An antibody Fv against a Clostridium MarR-family regulator

A glutamate on one helix of this target, a MarR-family transcriptional regulator from Clostridium, keeps mixed company. The starting antibody offers it hydrogen bonds from a tyrosine and a tryptophan, but also places a glutamate of its own nearby. All structures and binding outcomes here are computed, and none are measured.

Target: MGKNTQCVGRYISMLYRASNCYINKELCKYGIGSGQYIFLLYVFNNNGCNQEEISTVLNIDKGTTARALQKLEKEGYINKEIDKNDRRINHIIITKKGSEIKNIIIKILNSWEKMLYSDFTEKEKKELLKLLEKASLNCHNYKAK

Starting Fv: VH: QVQLQESGPGLVKPSETLSLTCTVSGFSFYGQSWHWVRQAPGKGLEWLGVIYDDGTTDYNTPFTSRLTISVDTSKNQFSLKLSSVTAADTAVYYCAREFYWVMNHWGQGTLVTVSS VL: EIVLTQSPDFQSVTPKEKVTITCRASQSVKILLHWYQQKPDQSPKLLIKHASVLNSGIPSRFSGSGSGTDFTLTINSLEAEDAATYYCQQAFKYPWTFGQGTKLEIK

Co-folded model of the target and the binder:
């Protein structure tokens, strides 16, 4: 029997949709969901970053980035501050409300990962993470806009 | 504010084990990677290795037999052990936090001298 | 292992002039190339990440460009405090590697 012809794209799509469903369900009472949480996590770790940095580093188009940050600002999790030297630059600042939801988001993500890895050995989990990182690096700048 | 601080003995005898701890404040360990980098006096920067929050590691090739990096998330610490040291291991040792493939926060560094 | 070769190793420069430092990788690192500044007795300071993204708090006279194997750090209108050693670093493949460094002095 030769190798299976299944492509990785099928499993990526299934995992992406399943994680979005879970995260949307768990975060909806906080006014956010799968379209916003990754941006908020980035700002937790890079408070004061500019908006265009987020689009480049996360490899997400500028329009999608802008809409996600606008929703996070509307819900009170971040503020935008105009740079003192260049009014075209917005710095993204985490708010007190934003800081308070950090542990909630991390707990939700841990619960998702616990379900995902329920039948994994520790070796399988570590290997999957390494292989996913390698794949992500190979396509990081594929269509950065 | 994220801060990293290296600590440990500044003097280690040859053939013994160099042991350092990096204490992290201002954030959780979730989804981030933790690096050790060193710099011998008057020389360039040398990447030693990385540890993820789940204990997974990657080491620079010359160090795979001597280097151990570990993490204690309950103490917000990660550690370096380098066994069988020689004078060539004298360096300033830096710990660093990585997010999205960037070492964006560095400790101030600690000099470790290997000498009798 | 991906070797990063910087040029020049050393340069003495006049204030207000433009400085260009290059970094060449032995194989493509796409845009996963970062630049650091290091002053004596200090830890490295991140200047440019992902080839061209200016780190928060870094003066706009610093810029980065390039992709693949050829990268450039530019300091537009050099200032006295820019006297330091500059390193490129790739994060595309383990082991992560640094260039050998470029020392800038003010003259």

HC and LC mark the antibody's heavy and light chains, each numbered sequentially, and residues without either label belong to the target. Each round mutates the parent sequence, the best design so far, and is compared with it.

Q: What do HC F99I and HC Y100F do to complex formation?

A: It is predicted to be strongly disfavoured. In the parent's CDR-H3, HC Phe99 rests against Tyr42 and Asn45, and HC Tyr100 against Tyr42, Val57 and Leu58. The variant has no reliable pose, and either the lost ring or the lost hydroxyl could be responsible.

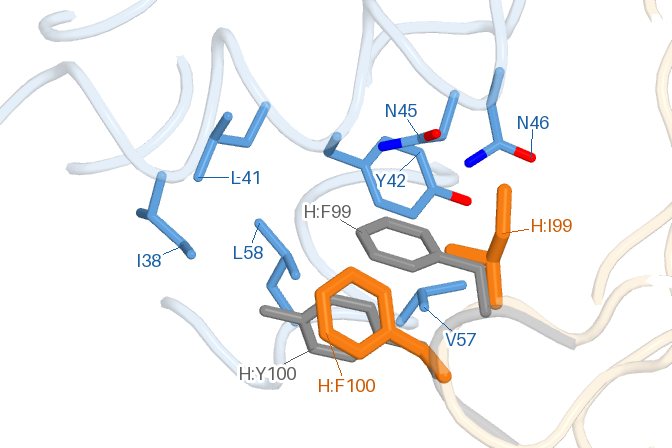
HC F99I and HC Y100F are overlaid on the parent's pose, with old side chains gray, new ones orange, and target residues including Tyr42 and Asn45 blue. Only one of the repeated predictions is pictured each time, with dashes for its possible hydrogen bonds; the text goes by what most predictions agree on, which may be fewer bonds.

Q: Is binding better after LC K49R, or not?

A: No, predicted binding is far worse. Framework residue LC Lys49 lies against Glu53 and forms a salt bridge with it. Arginine leaves no dependable complex, suggesting that shape matters here as well as charge.

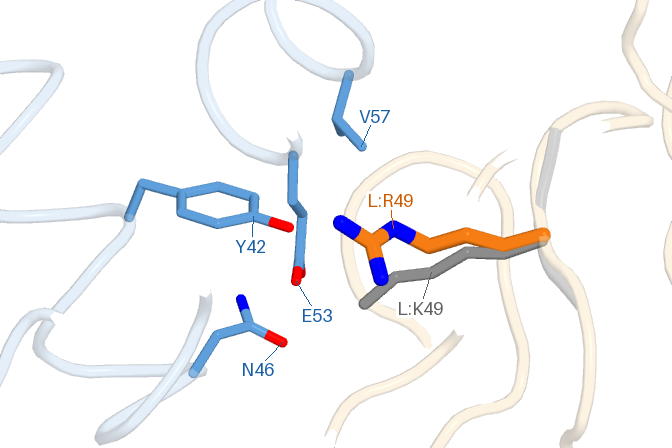
LC K49R is overlaid on the parent's pose near Glu53 and Val57.

Q: Do HC Y30F and LC I31P reduce the hold on the target?

A: Yes, the predicted hold drops sharply. HC Tyr30 touches Ile106 and Leu109 and hydrogen-bonds to Glu113, while LC Ile31 meets His140 and Asn141. Phenylalanine lacks the hydroxyl and proline may distort CDR-L1, but the variant's placement is too uncertain to tell which matters.

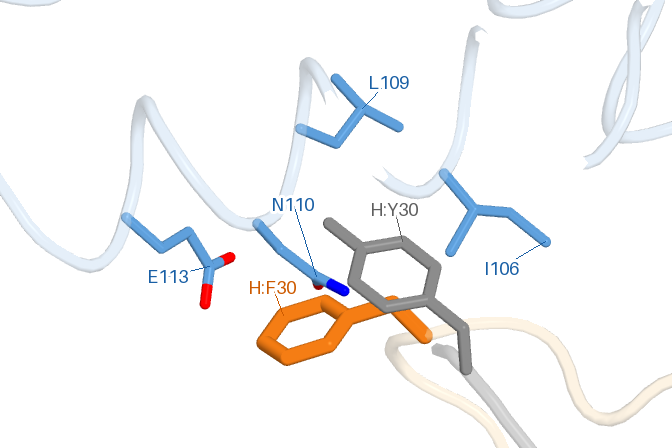
HC Y30F is shown with Ile106, Leu109 and Glu113.

Q: Do HC Q32S, HC T56V and HC W101F sacrifice binding strength?

A: Yes, much of the predicted strength goes, and no convincing pose remains. In the parent, HC Gln32 hydrogen-bonds to Asn45, HC Thr56 touches Lys126, and HC Trp101 bonds to Glu133 while covering Ser136, Leu137 and His140. Phenylalanine cannot make that bond, which is one possible cause.

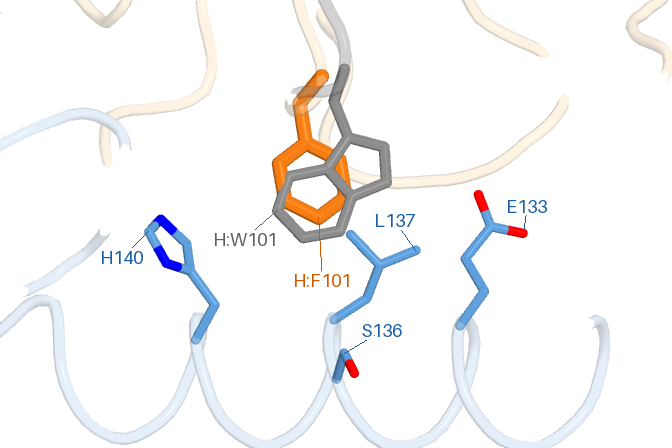
HC W101F is shown with Glu133, Leu137 and His140.

Q: How do HC Y52F and LC L32N affect complex formation?

A: It is predicted to be heavily disfavoured. The HC Tyr52 hydroxyl that bonds to Glu133 disappears, and a polar amide replaces the leucine against Leu137 and His140. Either could hurt, but the new contacts cannot be modelled reliably.

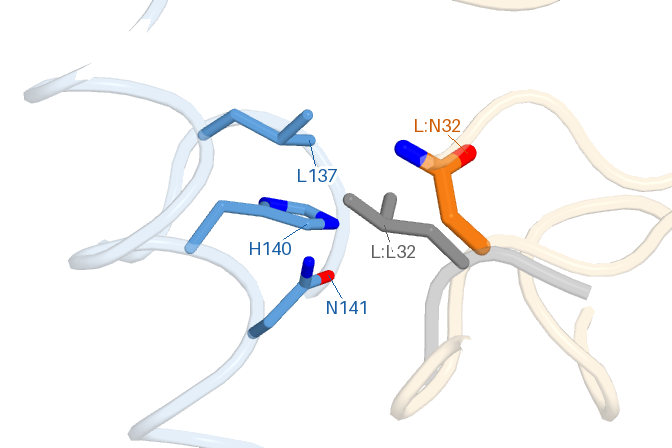
LC L32N appears beside Leu137 and His140.

Q: Is binding better after HC S33R?

A: Better, yes, by prediction. The CDR-H1 serine has no lasting target contact, whereas arginine forms a salt bridge with Glu133. HC Glu98 no longer sits close to that like charge, and HC Tyr52 gains contact with Leu129. Improved charge pairing probably explains the gain, and the mutation is carried forward.

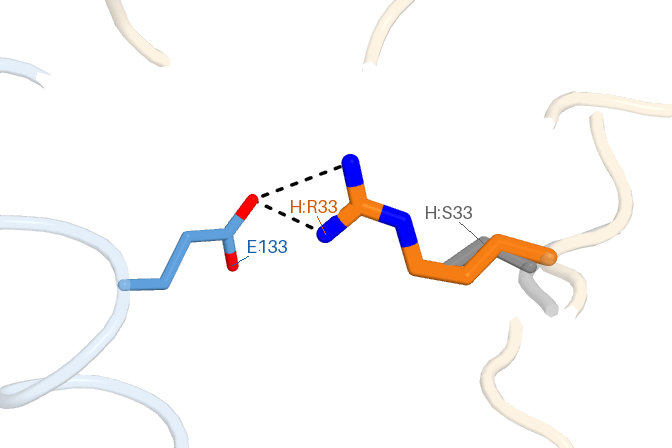
HC S33R is shown with Glu133.

Q: Do HC F99Y and LC L32F loosen the hold?

A: No, the modelled hold becomes firmer, and both are kept. HC Tyr99 preserves the ring contacts and adds a hydrogen bond to Asn45, while LC Phe32 takes over against Leu137 and His140. LC Tyr94 gains a bond to Glu133, though HC Trp101 leaves His140 and LC Ile31 leaves Asn141. Neither mutation can be credited alone.

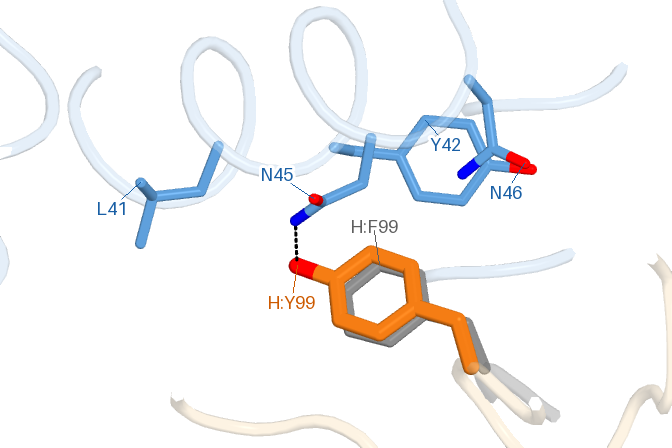
HC F99Y appears beside Tyr42 and Asn45.

Q: Do HC Q32T and LC V53N cost binding strength?

A: No, predicted strength is roughly preserved. HC Thr32 only grazes Asn45, losing the hydrogen bond, and LC Asn53 keeps valine's contact with Glu53 but not Thr56. HC Arg97 switches from the backbone of Asn45 to its side chain, perhaps compensating. The parent sequence stays.

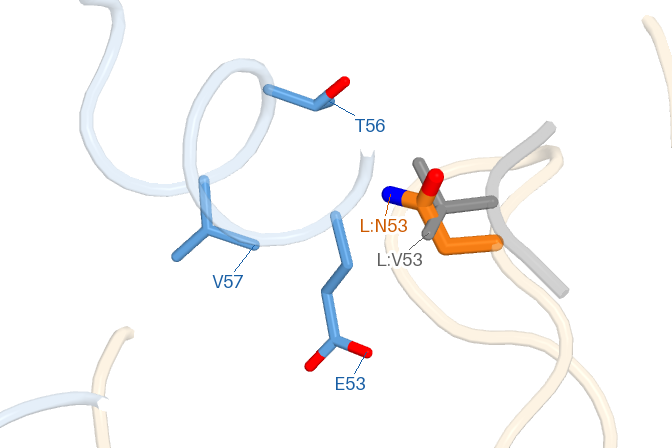
LC V53N is shown with Glu53 and Thr56.

Q: What does HC D58E do to complex formation?

A: It is predicted to leave it about the same. The longer CDR-H2 side chain keeps the salt bridge to Lys130 and also leans against it, without evident benefit. The parent is unchanged.

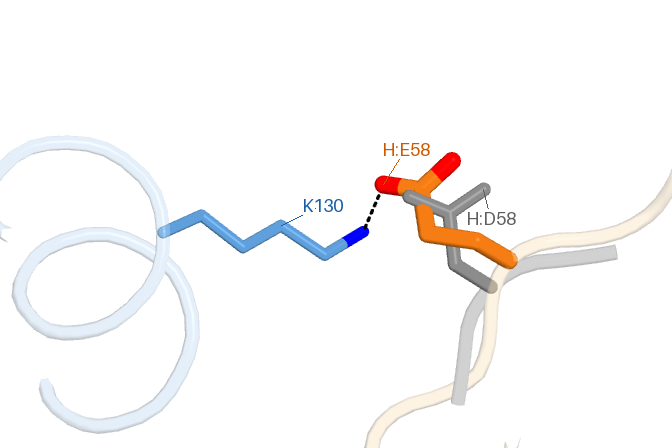
HC D58E appears beside Lys130.

Q: Is binding better after HC Y52W, HC D58E and LC V53I, or not?

A: Yes, computed binding is better, and all three join the parent sequence. HC Trp52 stays on Leu129 but gives up the bond to Glu133, HC Glu58 again lies along Lys130, and LC Ile53 retains Glu53 and Thr56. Elsewhere, LC Lys30 gains a bond to the Leu137 backbone and HC Asn104 loses its bond to Asn46. Since HC D58E alone is neutral, the larger nonpolar side chains may help, separately or in combination.

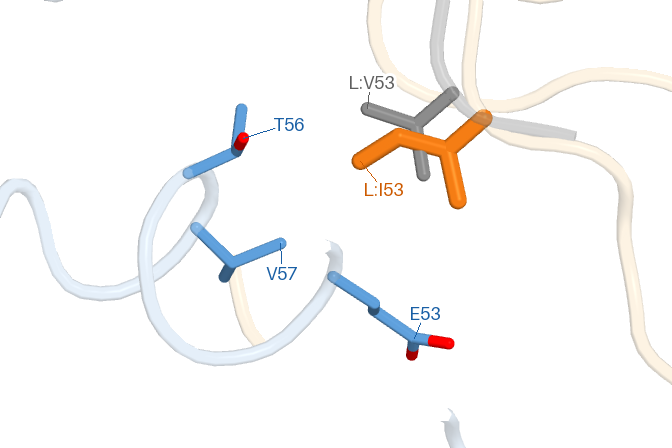
LC V53I is shown with Glu53, Thr56 and Val57.

Q: Do HC W101M, LC K49N and LC I53V reduce the hold?

A: Yes, the expected hold is reduced. HC Met101 still touches Glu133 and Leu137 but lacks tryptophan's hydrogen bond, and LC Asn49 loses the Glu53 salt bridge. LC Val53 keeps isoleucine's partners, so the missing polar contacts are the likelier causes.

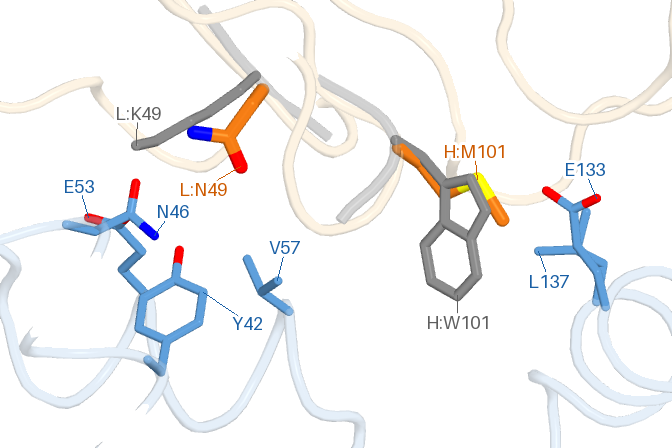
HC W101M and LC K49N are shown with Glu133, Leu137 and Glu53.

Q: Do HC W52F, HC D54N and LC I31N sacrifice strength?

A: No, modelled strength is about level, and the parent stays. HC Phe52 still reaches Leu129, HC residue 54 only skims Lys126 and Leu129 in either form, and LC Asn31 merely brushes His140, where isoleucine rests on it. These positions seem to allow some variation.

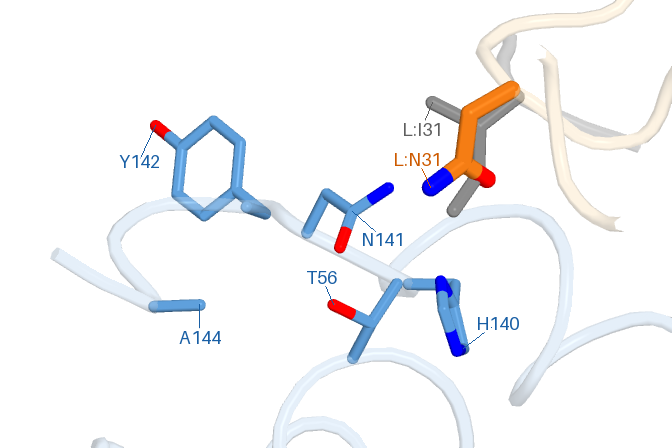
LC I31N appears near Thr56, His140 and Asn141.

Q: How do HC T56S and HC Y99R affect complex formation?

A: It is predicted to be strongly disfavoured. HC Ser56 keeps Lys126 but loses Lys130. HC Arg99 still hydrogen-bonds to Asn45 but no longer lies against Tyr42. Lost packing at either site could explain the drop.

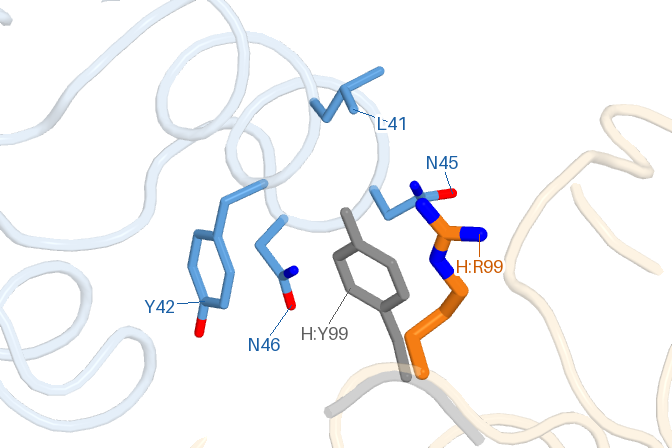
HC Y99R is shown with Tyr42 and Asn45.

Q: Is binding better after HC Y30F, LC I31T and LC K49R?

A: No, it is predicted to be worse. HC Phe30 keeps only Leu109, and LC Thr31 lets go of His140. LC Arg49 retains the Glu53 salt bridge without lysine's packing, while nearby LC His50 and LC Ile53 lose Val57 and Glu53 respectively. Arginine may fit this patch poorly.

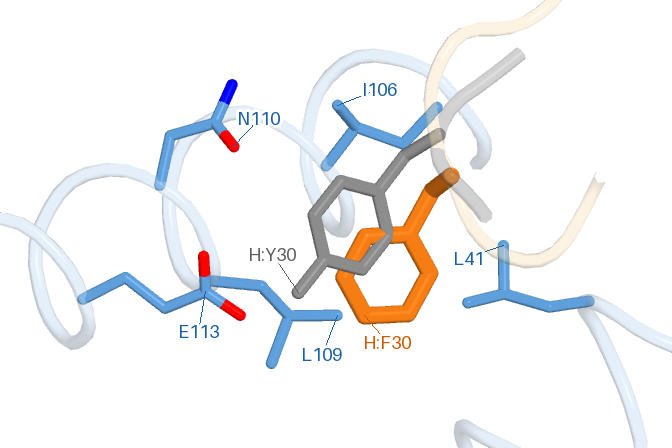
HC Y30F appears near Ile106, Leu109 and Glu113.

Q: Does HC Y30F alone reduce the hold?

A: No, the predicted hold is essentially unaffected, and the parent stays. The ring remains on Ile106 and Leu109 while losing Glu113, so the hydroxyl seems dispensable. The previous round's decline therefore probably involves the LC mutations.

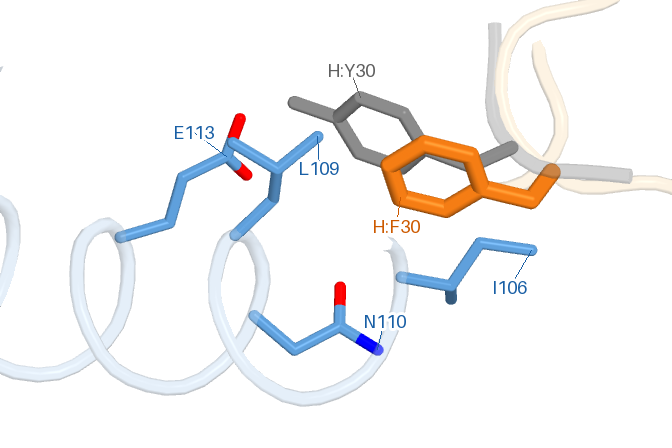
HC Y30F is shown with Ile106, Leu109, Asn110 and Glu113.

Q: Do HC W101M and LC Y94N sacrifice binding strength?

A: Yes, computed strength falls steeply. Methionine again keeps the packing without the hydrogen bond, and LC Asn94 in CDR-L3 loses tyrosine's bond and contact with Glu133. That carboxylate is plausibly left short of partners.

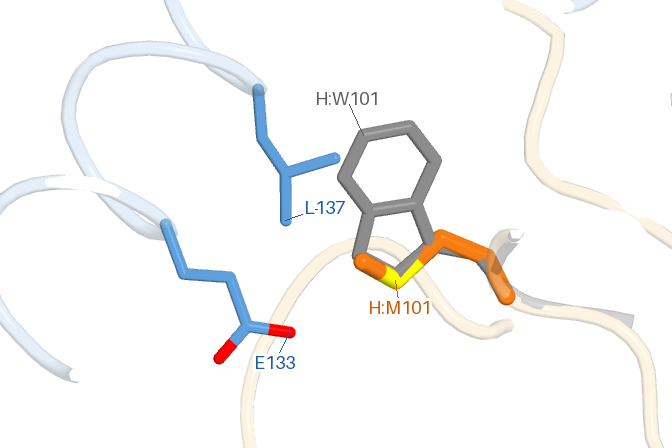
HC W101M appears beside Glu133 and Leu137.

Q: What do HC Y100R and LC Y94M do to complex formation?

A: It is predicted to be disfavoured. HC Arg100 still touches Tyr42, Val57 and Leu58, though a charge may suit that largely nonpolar surface poorly. LC Met94 loses Glu133, and HC Tyr99 loses its bond to Asn45. The two mutations' effects cannot be separated.

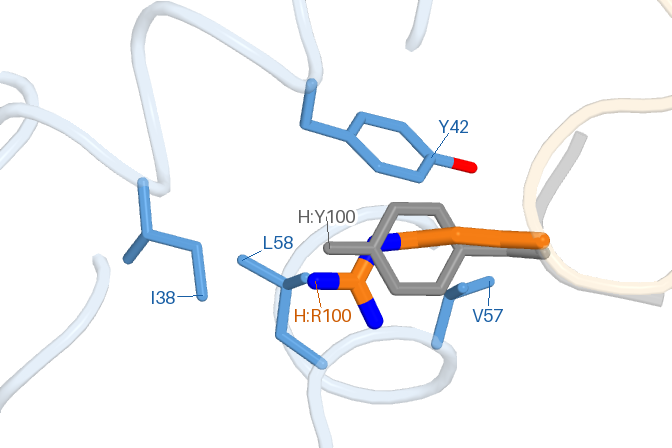
HC Y100R is shown with Tyr42, Val57 and Leu58.

The best design comes from the tenth round and is predicted to bind far better than the start. It carries S33R, Y52W, D58E and F99Y in the HC, and L32F and V53I in the LC.

Final Fv: VH: QVQLQESGPGLVKPSETLSLTCTVSGFSFYGQRWHWVRQAPGKGLEWLGVIWDDGTTEYNTPFTSRLTISVDTSKNQFSLKLSSVTAADTAVYYCAREYYWVMNHWGQGTLVTVSS VL: EIVLTQSPDFQSVTPKEKVTITCRASQSVKIFLHWYQQKPDQSPKLLIKHASILNSGIPSRFSGSGSGTDFTLTINSLEAEDAATYYCQQAFKYPWTFGQGTKLEIK

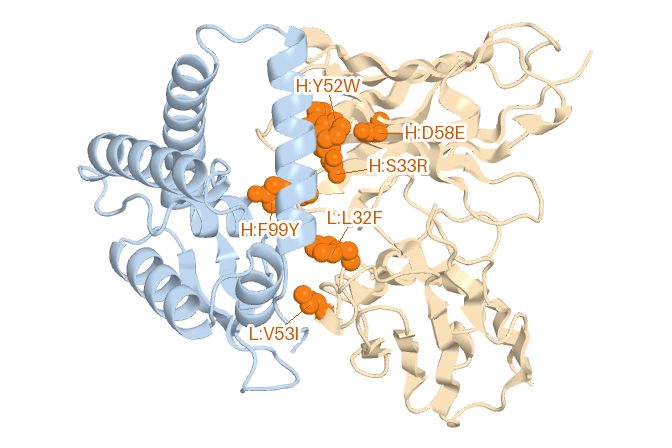
The final complex shows the target in pale blue and the binder in pale orange, with side chains that differ from the start as orange spheres.

The predictions favour surrounding Glu133 with a positive charge and hydrogen-bond donors, here HC Arg33, HC Trp101 and LC Tyr94. They also favour aromatic rings on the helices: HC Tyr99 and HC Tyr100 around Tyr42, LC Phe32 on Leu137 and His140, and HC Trp52 on Leu129. Glu53 is best served by lysine at LC 49, while Lys130 accepts either acidic residue at HC 58.

Phenylalanine appears acceptable at HC 30 and, in the final design, at HC 52. The clearest thing to avoid is arginine at LC 49. The predictions also discourage removing the donors at HC 101 and LC 94 or the rings at HC 99 and HC 100, although that evidence comes only from combined mutations.